Student: What are we designing against, and where does the first binder sit? Here are the sequences.
Target, the ribonuclease P protein component from a Clostridiaceae bacterium: MTKTVALKKNYEFSRVFRRGKQLRAKTVSLCYYRNSYGINRLGVTTPRKVGGAVVRNRLKRLLRESYREYRDDLEPGWDIVLLAKRGQDMPTYHEIHRDLGILLNRAGLLRQKSQGKS
Starting design, an 86-residue minibinder: QTIEEIYLEGKRQLRRIAEESPDPPEETIRTYRAVKRVYKRFMKEAETPEEARNVKNMMVLMMENGADVPGDDGDDDGFDFFGDDD

Tutor: All the structures and binding outcomes we discuss are computed predictions, not laboratory results. The target is the protein partner of the RNA enzyme that trims precursor tRNAs. In the model, the binder lays helices 2 and 3 and its later loops across a strongly basic face. Binder Phe42 packs on target Phe13, Ser14 and Phe17, and binder Met58, Met59 and Met62 also reach Phe17. Around this greasy centre lie charges: binder Glu51 forms salt bridges with target Arg18 and Arg19, and binder Asp68 with target Arg48 and Arg56. Binder Glu45 pairs with Arg18, while binder Leu61 packs on target Leu83.

Student: The first mutant combines E51W in helix 3 with F82S in the late loop. How does it do?

Tutor: Computed binding goes down, so the working design stays as it is. Glu51 had packed on target Arg18 and Arg19 and paired with both; Phe82 had no steady contact. The mutant's pose is too uncertain to read new contacts. Tryptophan cannot replace glutamate's negative charge, which may contribute, but the two replacements are not separated.

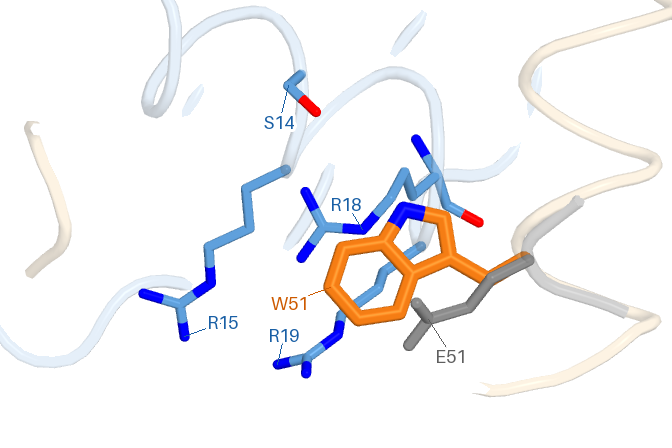
E51W laid onto the earlier design's pose, near target Ser14, Arg15, Arg18 and Arg19. The close-ups each come from a single predicted structure, whose polar contacts are dashed; a bond that most other predictions lack is treated as absent in the text.

Student: Next come D23V and G66Q, both in loops. What happens?

Tutor: This mutant is a better predicted binder and becomes the working design. Asp23 gives up its salt bridge with target Lys49, though Val23 still packs there. At 66, the backbone hydrogen bond with target Arg48 is kept. These contacts don't explain the gain, and neither replacement can claim it alone.

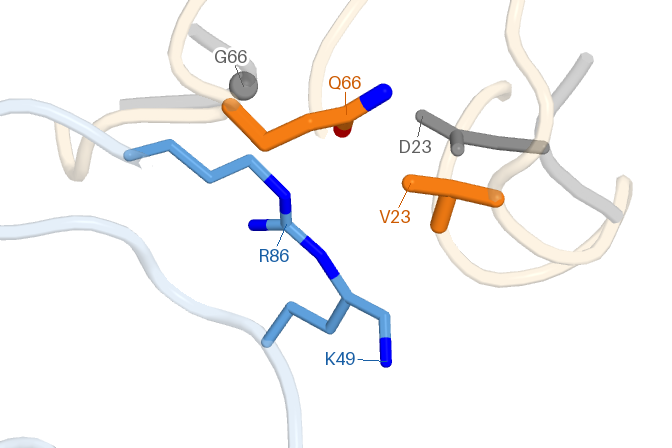
G66Q and D23V, with target Lys49 and Arg86 drawn.

Student: Now E51R, paired with F82L. Where does that leave binding?

Tutor: Far lower by prediction; both replacements are dropped. Glu51's salt bridges give way to an arginine packed on target Arg19, with like charges close together. That repulsion is a plausible part of the loss. The whole pose also shifts: Phe42 leaves target Phe13, and Glu45 loses its hydrogen bond to Ser14. Leu82, like Phe82, finds no steady partner.

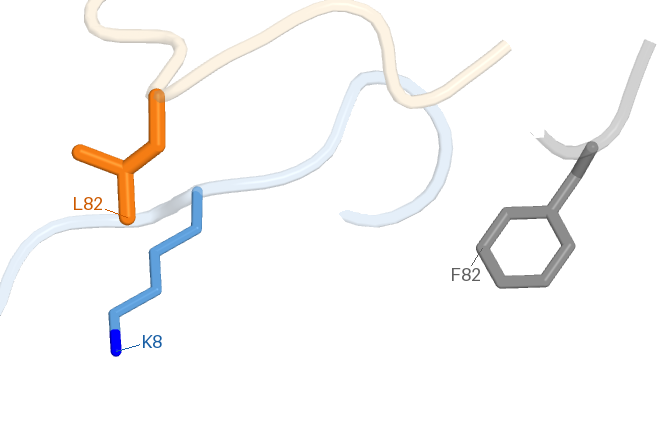
F82L, with the old binder laid onto the new pose and target Lys8 drawn.

Student: What about E47Y in the loop before helix 3, together with V55I within that helix?

Tutor: It is a much poorer predicted binder, so the working design is unchanged. Glu47 has only a light touch on target Arg19, and Tyr47 has no steady contact at all. Ile55 packs on target Arg18 just as Val55 did. Elsewhere, Phe42 loses its packing on target Phe13. Losing an acid beside an arginine may hurt, but the contacts are too slim to account for so large a drop.

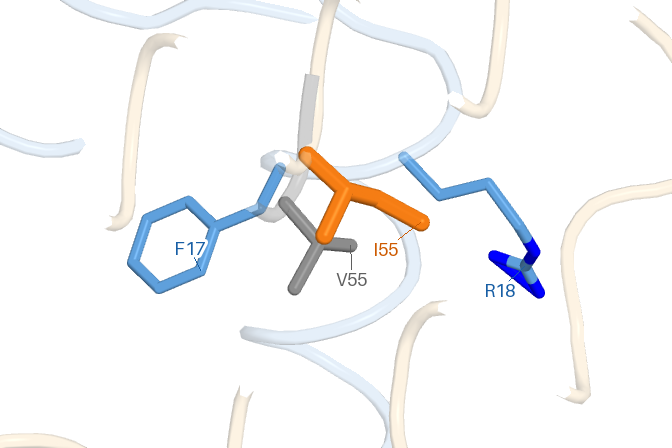
V55I beside target Phe17 and Arg18.

Student: The next mutant carries F42H in helix 2, L61W in helix 3 and A67V in the following loop. Does the model favor it?

Tutor: No, computed binding falls a long way, and none of the three is kept. Phe42 had packed on target Phe13, Ser14 and Phe17, Leu61 on Arg24 and Leu83, while Ala67 only brushed its neighbors. The new pose is not reliable enough to show what replaces them. Histidine is more polar than phenylalanine, so it may suit the greasy patch less well, but three changes are tangled here.

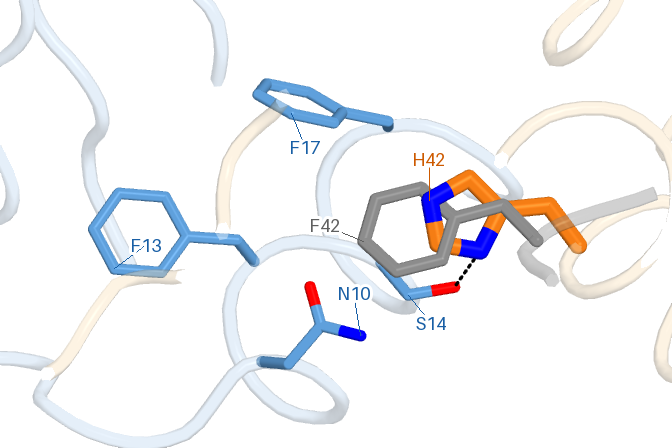
F42H near target Asn10, Phe13, Ser14 and Phe17.

Student: And F42H again, this time with P70G in the loop after helix 3?

Tutor: Again a far poorer predicted binder, and the working design stands. Both original side chains pack on target Phe13, with Phe42 also covering Ser14 and Phe17. Glycine has no side chain to offer that phenylalanine, so greasy cover is probably lost at both positions. The mutant's own contacts remain uncertain, and its two replacements can't be ranked.

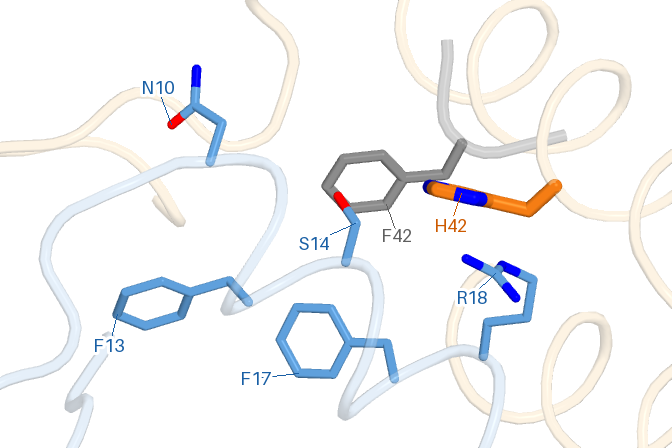
F42H, with target Asn10, Phe13, Ser14, Phe17 and Arg18 drawn.

Student: Suppose position 42 stays greasy, as in F42L, with L61K alongside. Is that any different?

Tutor: Not in outcome: computed binding drops sharply, and neither replacement is carried forward. Leucine is hydrophobic but not aromatic, so it may cover target Phe13 and Phe17 less fully than Phe42. Lys61 also puts a positive charge where Leu61 had packed on target Arg24 and Leu83. Either could matter, and the mutant's placement is too doubtful to decide.

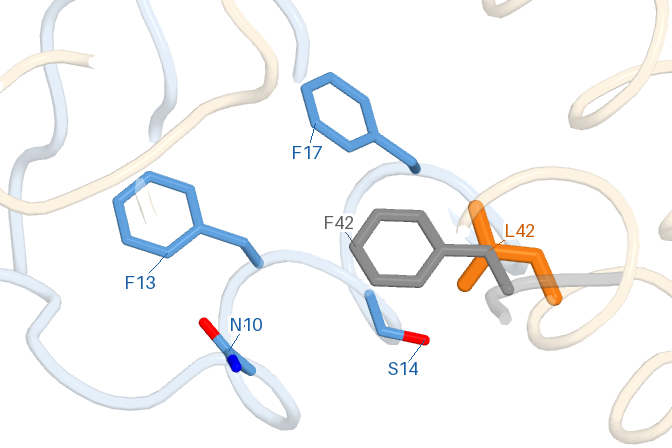
F42L facing target Asn10, Phe13, Ser14 and Phe17.

Student: What do E45A in helix 2 and D77S in the late loop do?

Tutor: Computed binding is essentially unchanged, so the working design is kept. Glu45 loses its hydrogen bond to target Ser14, yet Ala45 still packs on Arg18. Position 77 has no steady contact before or after. The remaining packing may be enough to make up for the lost polar contact, at least in this pair.

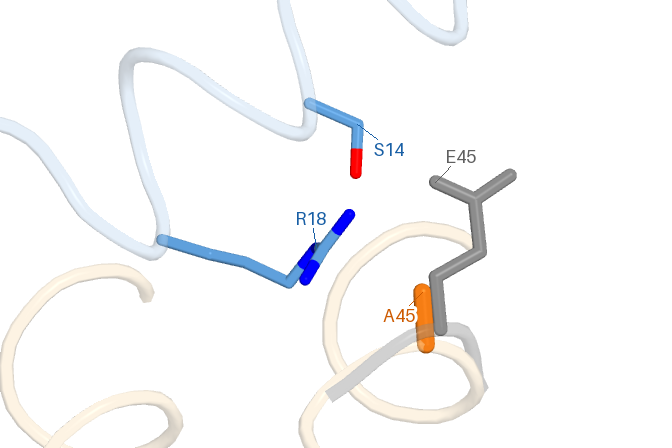
E45A beside target Ser14 and Arg18.

Student: Then P25S, near the start of helix 2, with A67L in the loop after helix 3?

Tutor: Computed binding goes up, and this mutant is the new working design. Ala67 had only grazed the target; Leu67 packs on target Thr45, Thr46, Pro47 and Leu83. Its larger greasy side chain is a likely source of the gain, though P25S came with it. Position 25 touches nothing steadily in either version. The gain comes even though Val23 lets go of target Lys49.

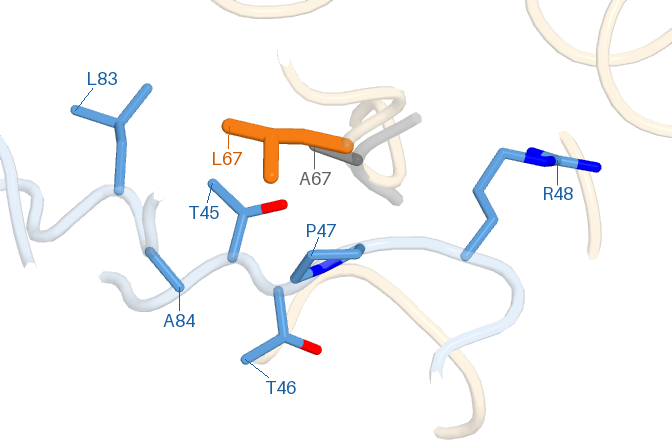
A67L among target Thr45, Thr46, Pro47, Arg48, Leu83 and Ala84.

Student: Three replacements next: T31S in helix 2, plus G78R and D85I in the tail. What is the verdict?

Tutor: A poorer predicted binder, so the working design remains. Thr31 had packed on target Arg48 and hydrogen-bonded to it; Ser31 barely reaches it. Arg78 settles on nothing, and adding positive charge near a basic surface is unlikely to help. Ile85 does gain packing on target Thr4, but gives up an acid that lay near Arg64. The loss belongs to the trio, not to any one member.

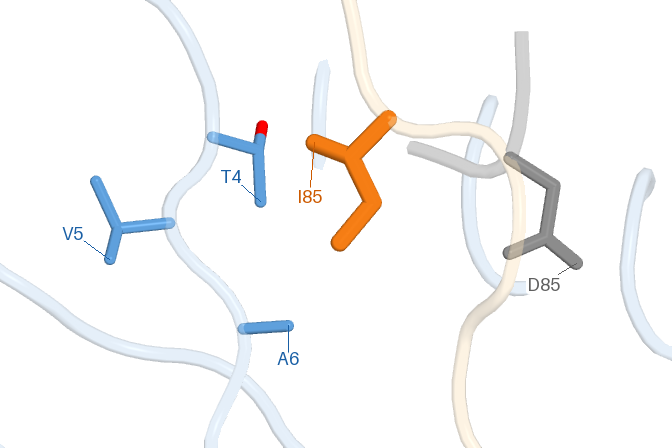
D85I near target Thr4, Val5 and Ala6, with the old binder laid onto the new pose.

Student: How about A46R at the end of helix 2, with G83D in the tail?

Tutor: Computed binding falls heavily, and both are set aside. Ala46 sits lightly against target Arg18, so an arginine there risks repulsion between like charges. Gly83 skims target Thr4, Ala6, Leu42 and Arg64, and an acid might even have been expected to suit that last residue. With no dependable pose for the mutant, its share of the loss stays open.

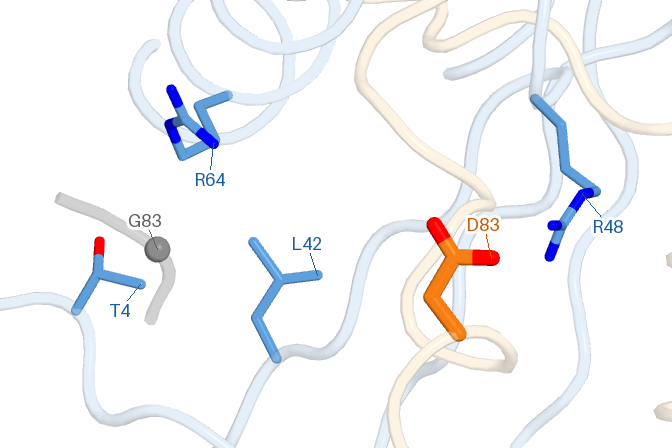
G83D laid onto the earlier design's pose, near target Thr4, Leu42, Arg48 and Arg64.

Student: Now N57I in helix 3 and Q66N just beyond it?

Tutor: This is a far poorer predicted binder, and the working design holds. Asn57 had lightly touched target Gln22 and Arg24, and isoleucine swaps its polar side chain for a greasy one, perhaps a poor match there. Gln66 had met target Arg48 through its backbone. Whether Asn66 keeps that bond can't be read from so uncertain a pose.

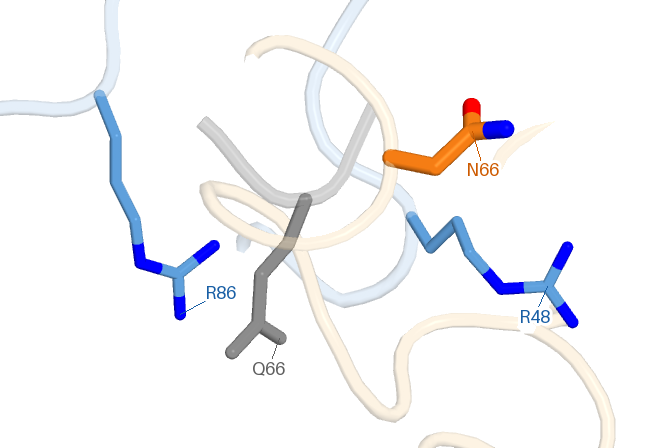
Q66N laid onto the earlier design's pose, with target Arg48 and Arg86 drawn.

Student: What if Leu61 becomes acidic, L61E, while D85N removes an acid from the tail?

Tutor: The prediction barely moves, so the working design is retained. Glu61 forms a salt bridge with target Arg24 and hydrogen bonds to Gln22 and Ser29, where Leu61 had made only light contact. Asn85 loses a faint touch on target Arg64, and Asp77's backbone loses its hydrogen bond to Lys60. Gains and losses may roughly cancel.

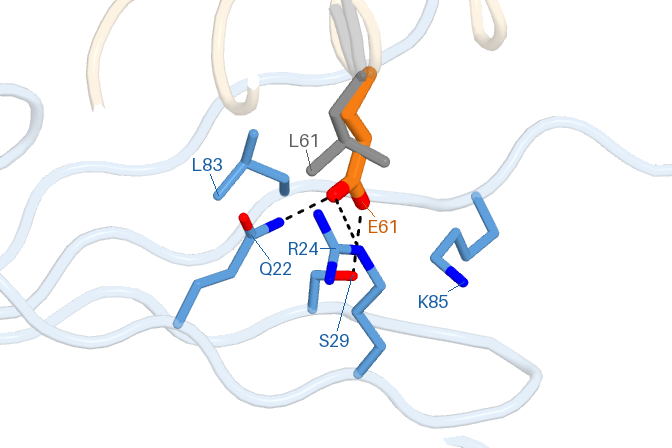
L61E among target Gln22, Arg24, Ser29, Leu83 and Lys85.

Student: And F42Q, L67V and D80F together?

Tutor: Computed binding goes down by a wide margin; all three are dropped. Phe42 had packed on target Phe13, Ser14 and Phe17, Leu67 on Thr45, Thr46, Pro47 and Leu83, and Asp80 had paired with Arg64. The replacements bring a polar side chain, a smaller one and an uncharged one, in that order. Each could weaken its site, but the pose is unclear and the blame is shared.

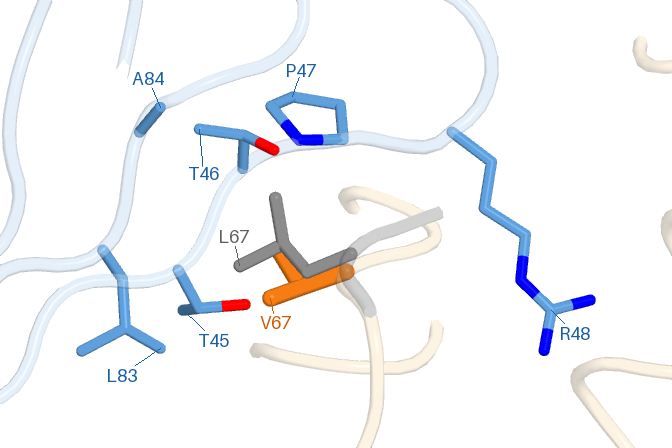
L67V near target Thr45, Thr46, Pro47, Arg48, Leu83 and Ala84.

Student: Next, I29E and V35T in helix 2, with G74D in the late loop. Do they matter?

Tutor: Yes, the mutant is a better predicted binder and becomes the working design. None of the three positions touches the target steadily, before or after. Elsewhere, Met62 gains packing on target Leu83, and Gly71's backbone gains a hydrogen bond to Asn10. Two added acids may suit a basic target at longer range, but the contacts don't prove it or single out one replacement.

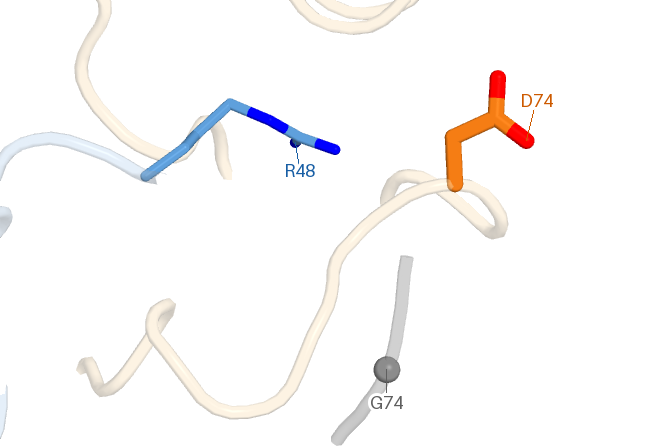
G74D with target Arg48 drawn, the old binder laid onto the new pose.

Student: Could position 67 be larger still? This mutant has L67F, with E27N in helix 2.

Tutor: The model scores it as far poorer, so Leu67 and Glu27 stay. Phe67 keeps all of Leu67's packing and adds target Ala84 and Lys85, so more contact here does not mean better predicted binding. Meanwhile Asn27 no longer packs on target Lys49, and Asn65 loses its hydrogen bond to the backbone of Arg86. The bulkier ring may disturb its surroundings, though E27N could be responsible instead.

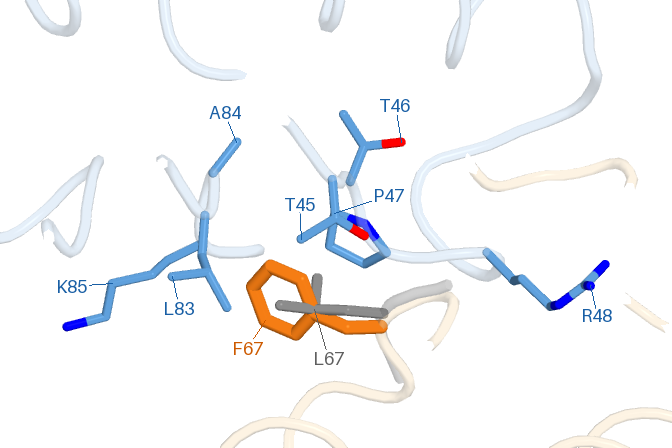
L67F with target Thr45, Thr46, Pro47, Arg48, Leu83, Ala84 and Lys85.

Student: And N65S at the end of helix 3, with F82Y in the tail?

Tutor: Computed binding drops steeply, and the working design stands. Asn65 had packed on target Lys85 and Arg86 and hydrogen-bonded to the backbone of Arg86; the shorter Ser65 only brushes them, a likely weakness. Tyr82 still packs on target Arg64 but no longer on Thr4. Phe42 also loses target Phe13, and Asp68's backbone loses its hydrogen bond to Thr45. The pair can't be split.

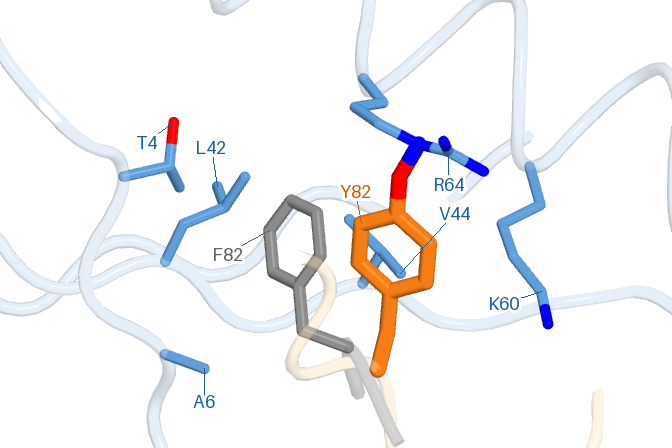
F82Y near target Thr4, Ala6, Leu42, Val44, Lys60 and Arg64.

Student: So which design is best overall?

Tutor: It is the mutant that added I29E, V35T and G74D, building on D23V, G66Q, P25S and A67L. It is a far better predicted binder than the starting design, and its modelled interface is confident.
Final design: QTIEEIYLEGKRQLRRIAEESPVPSEETERTYRATKRVYKRFMKEAETPEEARNVKNMMVLMMENQLDVPGDDDDDDGFDFFGDDD

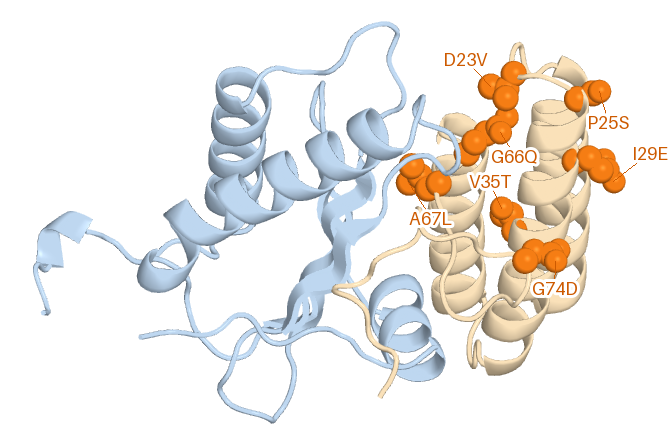
The whole final complex, target pale blue and binder pale orange, with side chains that differ from the start as orange spheres.

Student: What, then, does this target want from a binder?

Tutor: The predictions favor an aromatic side chain at binder position 42, against target Phe13 and Phe17. Histidine, leucine and glutamine there all came with large losses, though always beside other replacements. Near target Arg18 and Arg19, they favor keeping Glu51: both tryptophan and arginine accompanied poorer results. Glu45 looks more dispensable, and position 61 accepts leucine or glutamate with little change.

At 67, a mid-sized greasy residue looks best for the pocket around target Thr45, Pro47 and Leu83. Leucine came with a gain, while valine and phenylalanine appeared only in mutants that lost ground for possibly other reasons. Asn65 seems worth keeping for target Lys85 and Arg86, as does Pro70 against Phe13, with the same caution.

Above all, be wary of adding positive charge to the binder's face: E51R, L61K, G78R and A46R all sat in poorer mutants. Acids suit this basic surface better in principle, but they are no guarantee, as the mutant with G83D shows. And don't judge a replacement by added contact alone; L67F gained contact in a mutant that was predicted to bind far less well.